How does a small protein take hold of a surface where oily side chains, charged groups and bare backbone lie close together, each with its own chemical demands? That is the problem posed by our target, an SCP2 domain-containing protein from a Candidatus Lokiarchaeota archaeon. Our binder is a nanobody, with three loops, CDR1 to CDR3, on a supporting framework. Every structure here is computed rather than measured, and so is every verdict on whether a replacement strengthens binding, weakens it or leaves it alone.

Here is the target: MVDMKLASEVKGLRDKGFGDDPKLVLKIFELMKQASAEIDDLQEELEDIDEFVGQMVVEDKDFKWWVKIGDGTFDYGEGESSDPSFTMSGNWETMGGLMSGEMIN

And here is the starting nanobody: EVQLVESGGGLVQPGGSLRLSCAASGYTSSINIMGWYRQAPGKGREFVAAIYNTGITVYADSVKGRFTISRDNSKNTVYLQMNSLRAEDTAVYYCAAALGPVPPPLYWGQGTQVTVSS

Predicted complex (target, then binder):
Amino acid sequence: MVDMKLASEVKGLRDKGFGDDPKLVLKIFELMKQASAEIDDLQEELEDIDEFVGQMVVEDKDFKWWVKIGDGTFDYGEGESSDPSFTMSGNWETMGGLMSGEMIN
Amino acid sequence: EVQLVESGGGLVQPGGSLRLSCAASGYTSSINIMGWYRQAPGKGREFVAAIYNTGITVYADSVKGRFTISRDNSKNTVYLQMNSLRAEDTAVYYCAAALGPVPPPLYWGQGTQVTVSS
């Protein structure tokens, strides 16, 4: 079941940004994990996708997280994955803006 | 409802190039990410590349340096330039669109065949 307090909190974070706390991006992925368990169309898409792992690295904040998608699952965690399919790196201004929907030039 | 239509697939020799196009139509204002997945026979759909509505791009490691995703916002069209093609790139390539800041996609095209063969 999707936590409606979490959903409201994530909306606020995307509207206002994450400030200097990159750990707050993990709330987006927790919401996505909950939604993937509740939404049949998302579950079906996840079963059709071969598993891949995205590694995200915030270069100026010593913060990393990973997202695992496919083989019927959506999962995430803080830190470093051992075998990522791709890595996305950037400073916090860029990475936080991307997760909040702010434009970056 | 969003509709995605791919084009540009075909037969090409190893080392060759192809450019795929994906035109989006319908209600597109909610799309955050467009991208490409591919599916070889007997396998699931493998992530290839994506482009965010901000212009930020990501690539699977297997295609990085060889493939380039780009976007023409005036036409709601995303392109995949595929260079230095290899036999293992042979697959049906699907355009896909996601509403959230990360996959999985909820909208898919019908696919276009890319065959890399001598």

We number each chain sequentially, without an antibody numbering scheme. Each candidate is made from, and compared with, the best design so far, which we call the parent sequence.

We begin with Thr54 to Phe in CDR2 and Pro104 to Phe in CDR3. Predicted affinity is lower. In the parent sequence, Thr54 rests against the target's Leu98, and Pro104 sits among its Leu42, Leu46 and Phe74. With two phenyl rings added, no reliable binding arrangement emerges. Crowding is plausible, but we cannot say at which position.

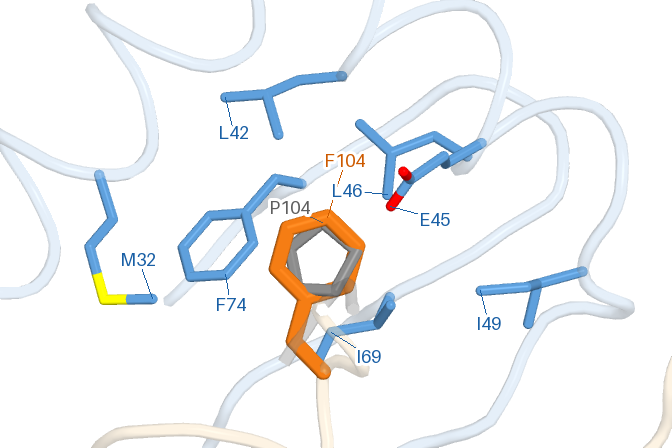
Pro104 to Phe, with the old side chain gray, the new one orange, and target residues, including Leu42, Leu46 and Phe74, blue. The close-ups each come from a single predicted structure, whose polar contacts are dashed; the discussion ignores those that don't recur across predictions.

Next comes Pro103 to Trp in CDR3, which is expected to hurt. The proline lies against the target's Phe52 and Ile69, whereas the tryptophan candidate cannot be placed with confidence. The indole may be too large, or the loop may need proline's restricted backbone.

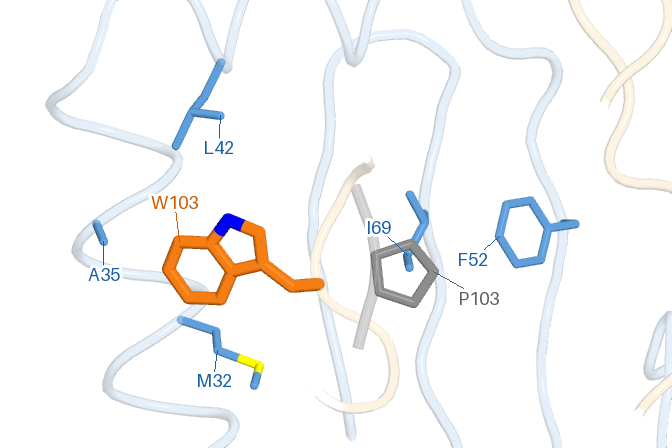
Pro103 to Trp, near the target's Phe52 and Ile69.

Further along CDR3, Leu106 to Phe leaves predicted affinity about the same. Leucine only grazes the target's Leu42, and phenylalanine settles against it. The binder's Tyr37 also gains the target's Phe52, but its Pro101 and Pro103 lose the target's Arg14 and Ile69, respectively. Gains and losses may cancel, and we keep the parent sequence.

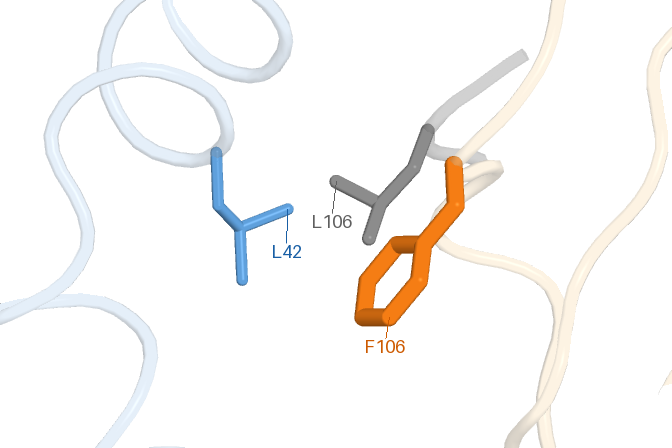
Leu106 to Phe, beside the target's Leu42.

What about Pro101 to Glu, in the same loop? This candidate is predicted to bind more weakly. Pro101 touches the target's Arg14, so you might imagine a salt bridge forming, yet no dependable complex appears. A nearby opposite charge may not repay the cost of loosening the loop or stripping water from a carboxylate.

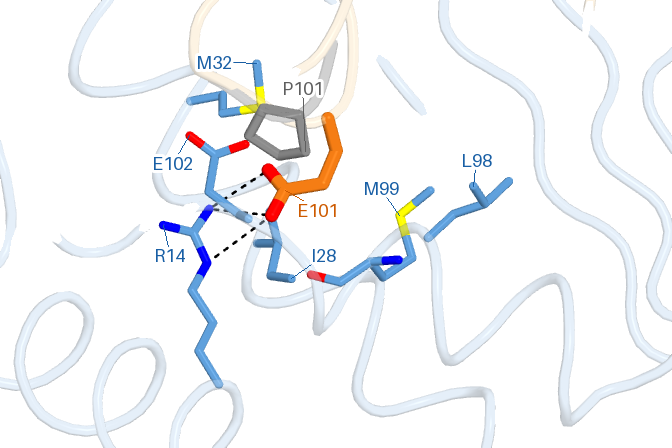
Pro101 to Glu, with the target's Arg14, Met32 and Met99.

Now take three CDR3 replacements together: Pro101 to Ile, Val102 to Ile and Pro104 to Asp. The result is expected to be a weaker binder. The original residues meet the target's Arg14, its Phe29 and Met32, and its cluster of Leu42, Leu46 and Phe74, respectively. The new contacts are uncertain. An aspartate facing that oily cluster is a natural suspect, though it is not tested alone.

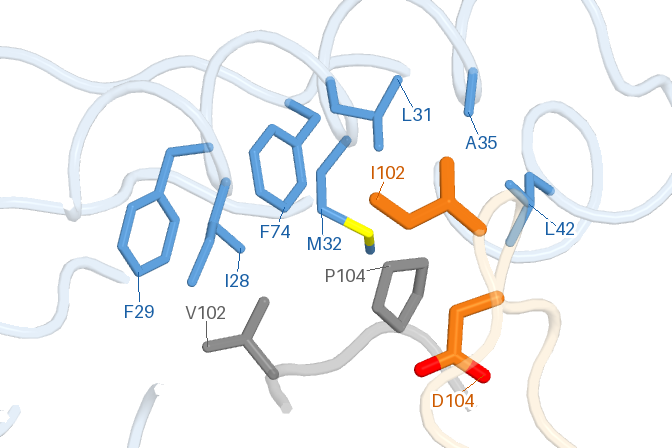
Val102 to Ile and Pro104 to Asp, overlaid on the parent's pose near the target's Phe29, Met32, Leu42 and Phe74.

Pairing Tyr52 to Asn in CDR2 with Val102 to Leu is predicted to make little difference. Tyrosine lies against the target's Met88 and Leu98; asparagine keeps the Leu98 contact and hydrogen bonds to the backbone of Gly97 and Leu98. Leucine retains valine's target partners, Phe29 and Met32, and adds Phe74. But the nanobody shifts, and its framework Arg45 loses backbone hydrogen bonds to the target's Asp48 and Asp50. It looks like an even trade, and neither replacement is kept.

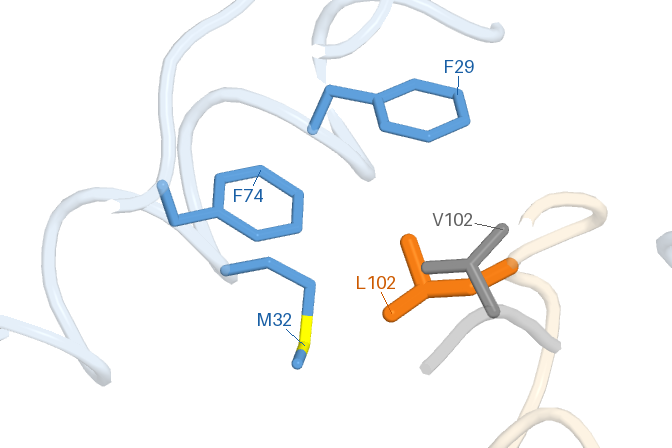
Val102 to Leu, among the target's Phe29, Met32 and Phe74.

With Asn32 to Gly in CDR1 and Val102 to Asp, predicted affinity falls. Asn32 hardly reaches the target's Arg14, while Val102 is tucked against its Phe29 and Met32. We get no trustworthy picture of the new complex. Putting a charge on that nonpolar patch is probably costly, although glycine's flexibility could also contribute.

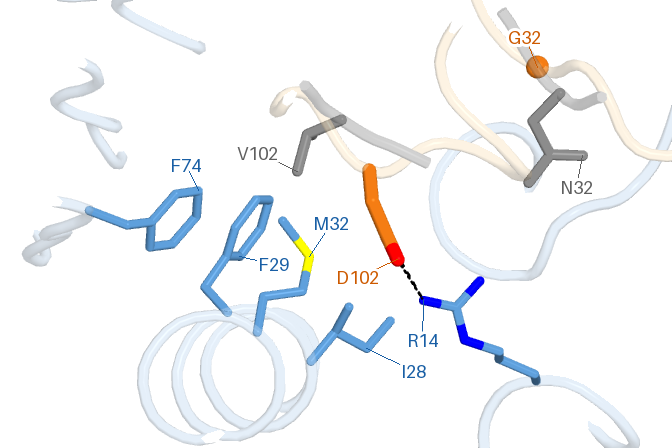
Val102 to Asp and Asn32 to Gly, with the target's Arg14, Phe29 and Met32.

The next candidate carries Pro104 to Arg. It is predicted to bind far more tightly, and it becomes the parent sequence. Arginine keeps proline's contacts with the target's Leu42, Leu46 and Phe74 and also reaches Ile69. Notice that all these partners are hydrophobic. The benefit may therefore come from the reach of arginine's hydrocarbon stem, or from the loop resettling. Indeed, the binder's Pro101 trades the target's Arg14 for Met32, its Pro103 trades Ile69 for Phe86, and its framework Tyr37 picks up the target's Phe52.

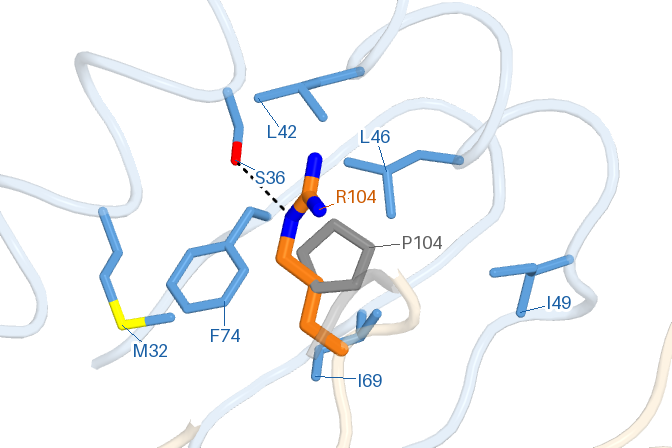
Pro104 to Arg, among the target's Leu42, Leu46, Ile69 and Phe74.

On this background we try Val58 to Trp in CDR2, with Pro103 to Met and Pro105 to Trp in CDR3. Together they are predicted to weaken binding greatly. Val58 covers the target's Phe86 and Met88, Pro103 also meets that Phe86, and Pro105 rests on the target's Ile49. All three compact residues grow, and no convincing fit is found, perhaps for lack of room.

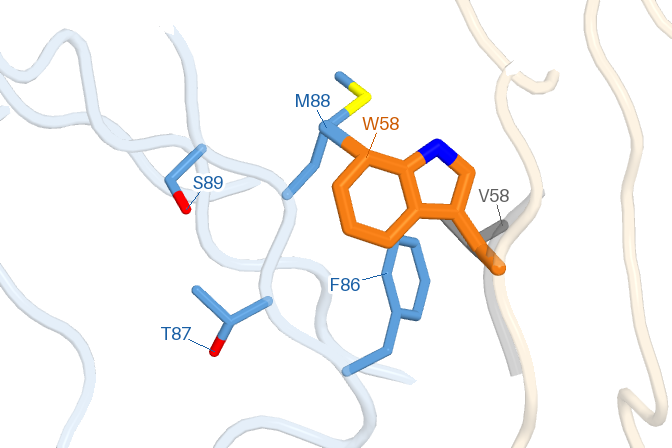
Val58 to Trp, by the target's Phe86 and Met88.

Pro105 to Asp, by itself, gives a much lower predicted affinity. A nonpolar ring against the target's Ile49 gives way to a carboxylate, and the binder's placement becomes uncertain. Lost packing, a looser loop and the acidic residues on this side of the target could each play a part.

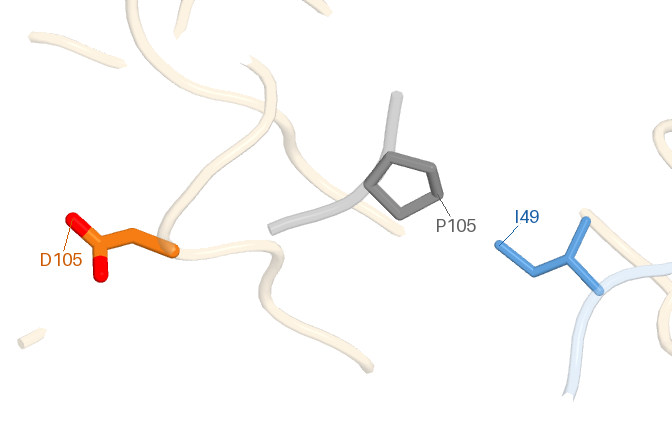
Pro105 to Asp, overlaid on the parent's pose beside the target's Ile49.

Changing Val102 to Tyr is expected to hurt badly. In this parent sequence, valine contacts the target's Phe29 and Phe74. Tyrosine contacts Phe29 and Met32 instead, and the binder's neighbouring Pro103 comes away from the target's Phe86. Since leucine is tolerated in an earlier pair, the trouble may be tyrosine's larger ring or its hydroxyl.

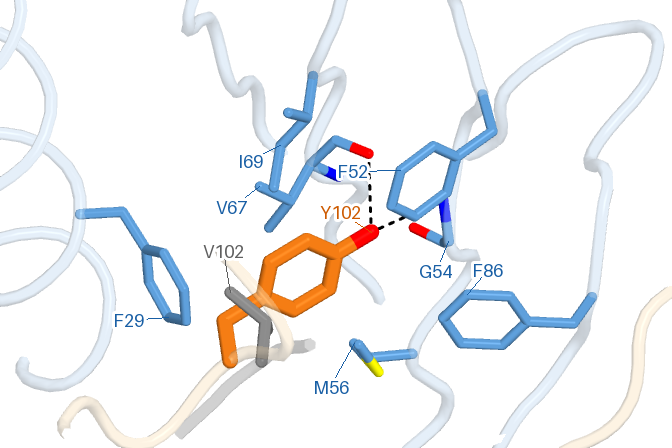
Val102 to Tyr, with the target's Phe29, Phe52, Ile69 and Phe86.

Back in CDR2, Val58 to Ser is expected to make a far weaker binder. Valine spans Phe86 and Met88 on a target strand, while the small, polar serine keeps only Phe86. The binder's Pro101 and Pro103 also lose their hold on the target's Met32 and Phe86. This suggests that nonpolar cover at position 58 helps seat the wider interface.

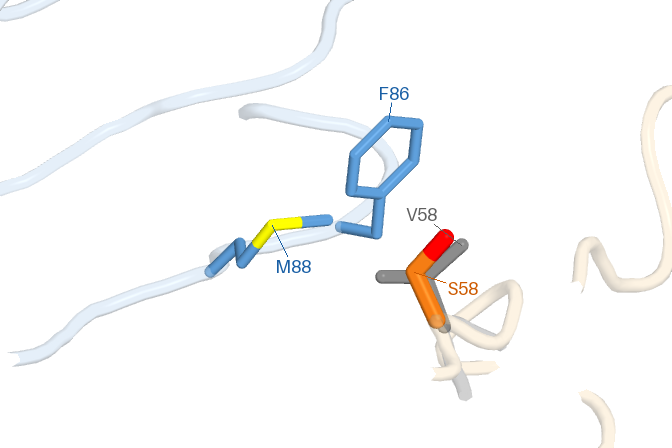
Val58 to Ser, facing the target's Phe86 and Met88.

Consider Gly100 to Ile with Pro105 to Val, both in CDR3. Predicted affinity drops steeply. Gly100 only brushes the target's Met32 and Met103, Pro105 leans on its Ile49, and the candidate has no well-defined bound position. Glycine and proline both have unusual backbone preferences, so replacing them with branched residues may distort the loop.

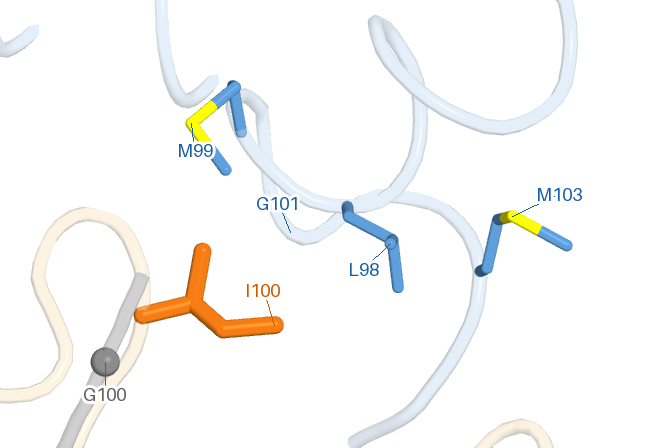
Gly100 to Ile, near the target's Leu98, Met99 and Met103.

Another candidate combines Asn53 to Asp and Thr54 to Asn in CDR2 with Gly100 to Leu. It is predicted to bind more weakly. Position 53, previously without a steady partner, just reaches the target's Met103. Asn54 sits more firmly on the target's Leu98 than threonine does, and Leu100 exchanges glycine's faint contacts for an equally faint one with Arg14. Meanwhile the binder's Ile56 and Pro101 lose the target's Leu98 and Met32, which may outweigh those modest gains.

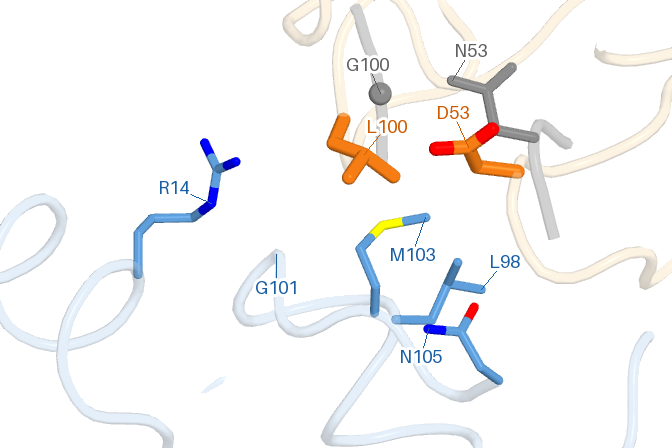
Gly100 to Leu and Asn53 to Asp, with the target's Arg14, Leu98 and Met103.

Now we make Tyr52 to Phe, Pro103 to Phe and Arg104 to Ile, and predicted affinity is lower. The binder's position 52 keeps the target's Met88 and swaps Met103 for Leu98. Position 103 gives up the target's Phe86 and only skims its Phe52 and Ile69. At 104, isoleucine holds the target's Ile69 and Phe74 but lacks arginine's contacts with Leu42 and Leu46. The nanobody shifts, and its Val102 and Pro105 lose the target's Phe74 and Ile49. CDR3 seems less well seated, but we cannot single out a cause.

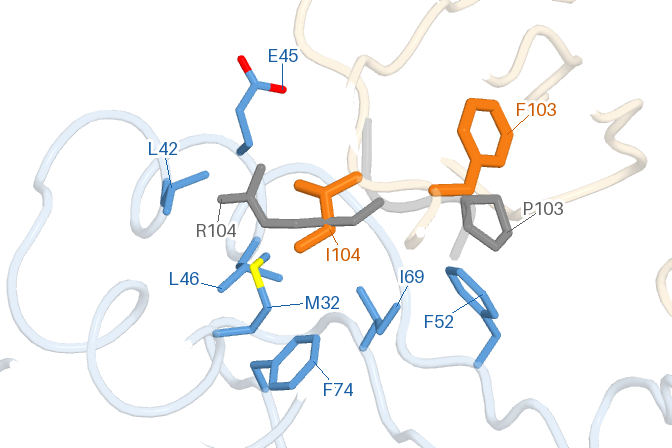
Arg104 to Ile and Pro103 to Phe, with the target's Leu42, Phe52, Ile69 and Phe74.

Suppose Arg104 to Ile comes instead with Tyr59 to Val in CDR2 and Leu106 to Phe. This is expected to be a stronger binder, and all three enter the parent sequence. Here isoleucine keeps arginine's target partners, Leu42, Leu46, Ile69 and Phe74, plausibly without the cost of bringing a charge among them. Phe106 meets the target's Leu42, where leucine has no lasting contact, while Val59, like the tyrosine, only grazes its Ser85 and Phe86. The credit belongs to the set, and the two outcomes with isoleucine show how much accompanying replacements matter.

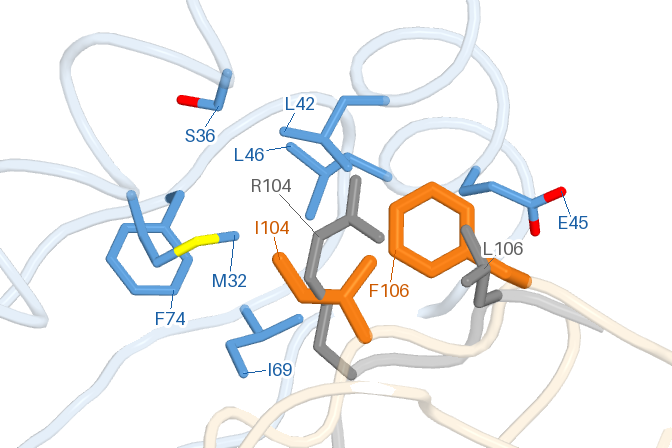
Arg104 to Ile and Leu106 to Phe, with the target's Leu42, Leu46, Ile69 and Phe74.

We revisit Pro105 to Asp in this new setting, where it is predicted to weaken binding. Proline's contact with the target's Ile49 is replaced by one with Leu42 and a backbone hydrogen bond to Glu45, but the new carboxylate lies close to that glutamate's own negative charge. The binder's Phe106 and Trp108 lose their packing against the target's Leu42 and Ile49. Further hydrogen bonds do form, yet repulsion and lost packing apparently count for more.

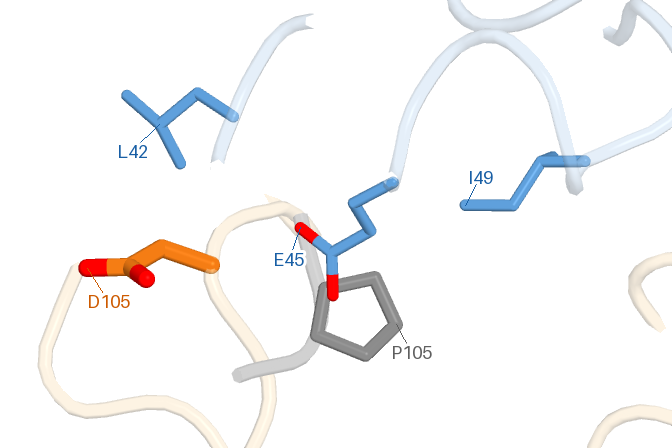
Pro105 to Asp, with the target's Leu42, Glu45 and Ile49.

Then come Asn32 to Tyr and Val58 to Ile. The pair is expected to help, and both are carried forward. Asparagine scarcely touches the target's Leu98, whereas tyrosine extends from CDR1 to hydrogen bond with the backbone of the target's Leu98 and Gly101 and to lie against that glycine. Ile58 keeps valine's target partners, Phe86 and Met88, with a slightly larger nonpolar side chain. Tyrosine makes the more visible change, but either could supply the gain.

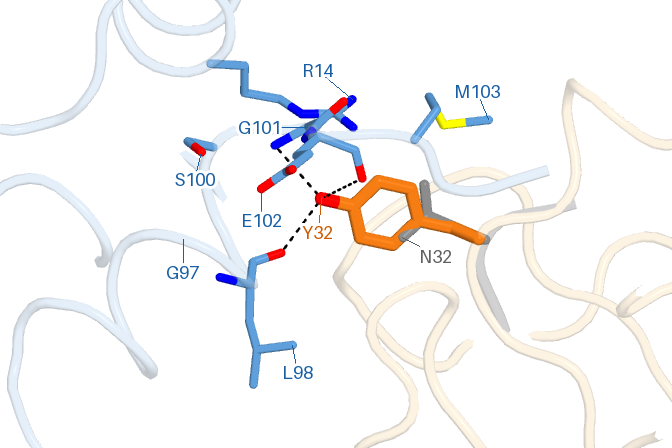
Asn32 to Tyr, near the target's Leu98 and Gly101.

Take Ile58 to Val together with Val102 to Tyr and Pro105 to Asp. Predicted affinity is far lower. In the parent sequence, these positions contact the target's Phe86 and Met88, its Phe29 and Phe74, and its Ile49, respectively; the candidate yields no credible complex. The tyrosine and aspartate are each predicted to hurt alone in earlier backgrounds, so they are likelier causes than the return to valine.

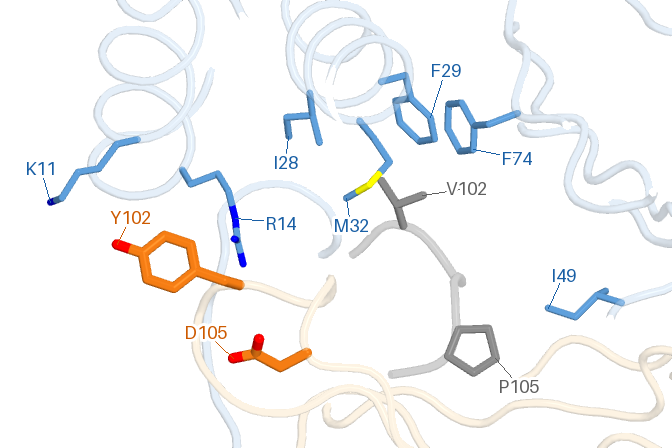
Val102 to Tyr and Pro105 to Asp, overlaid on the parent's pose near the target's Phe29, Ile49 and Phe74.

The best design overall therefore differs from the start by Asn32 to Tyr, Val58 to Ile, Tyr59 to Val, Pro104 to Ile and Leu106 to Phe. It is predicted to bind far more tightly than the starting nanobody, and its interface is modelled with confidence.

Here is its sequence: EVQLVESGGGLVQPGGSLRLSCAASGYTSSIYIMGWYRQAPGKGREFVAAIYNTGITIVADSVKGRFTISRDNSKNTVYLQMNSLRAEDTAVYYCAAALGPVPIPFYWGQGTQVTVSS

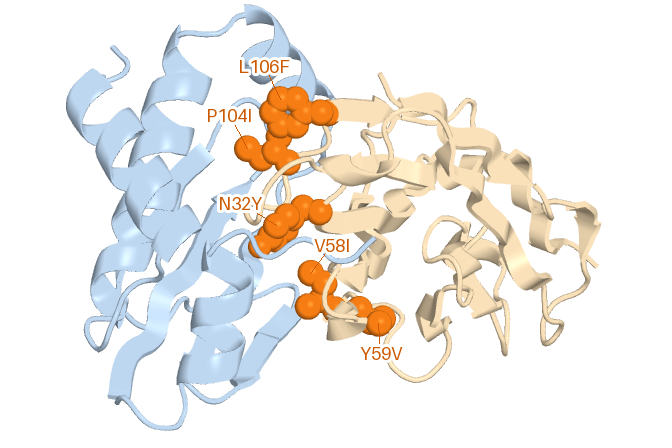
The whole final complex, with the target pale blue, the binder pale orange and side chains that differ from the start as orange spheres.

So what does this target want? The predictions favor a CDR3 that fits closely into its hydrophobic surface. The clearest gain is at binder position 104, where a side chain with aliphatic reach does well; the final isoleucine meets the target's Met32, Leu42, Ile69 and Phe74. Around it, they favor a modest aliphatic residue at 102, against the target's Phe29 and Phe74, and keeping the prolines at 101, 103 and 105. Glycine at 100 also looks worth keeping, though it is only ever changed alongside other residues.

Outside that loop, the favored designs have valine or isoleucine at 58, over the target's Phe86 and Met88, and the best has a tyrosine at 32 reaching the target's backbone. The binder's Tyr52, Thr54 and Ile56 gather around the target's Leu98. The framework takes part too, with Tyr37 and Phe47 on the target's Phe52, and hydrogen bonds to its Glu45, Asp48, Asp50 and Ser85.

The predictions disfavor acidic residues at the CDR3 positions tested, large aromatic rings at 102 or 103, and a small polar residue at 58. Above all, they favor replacements that add to the fit while leaving the surrounding packing largely in place.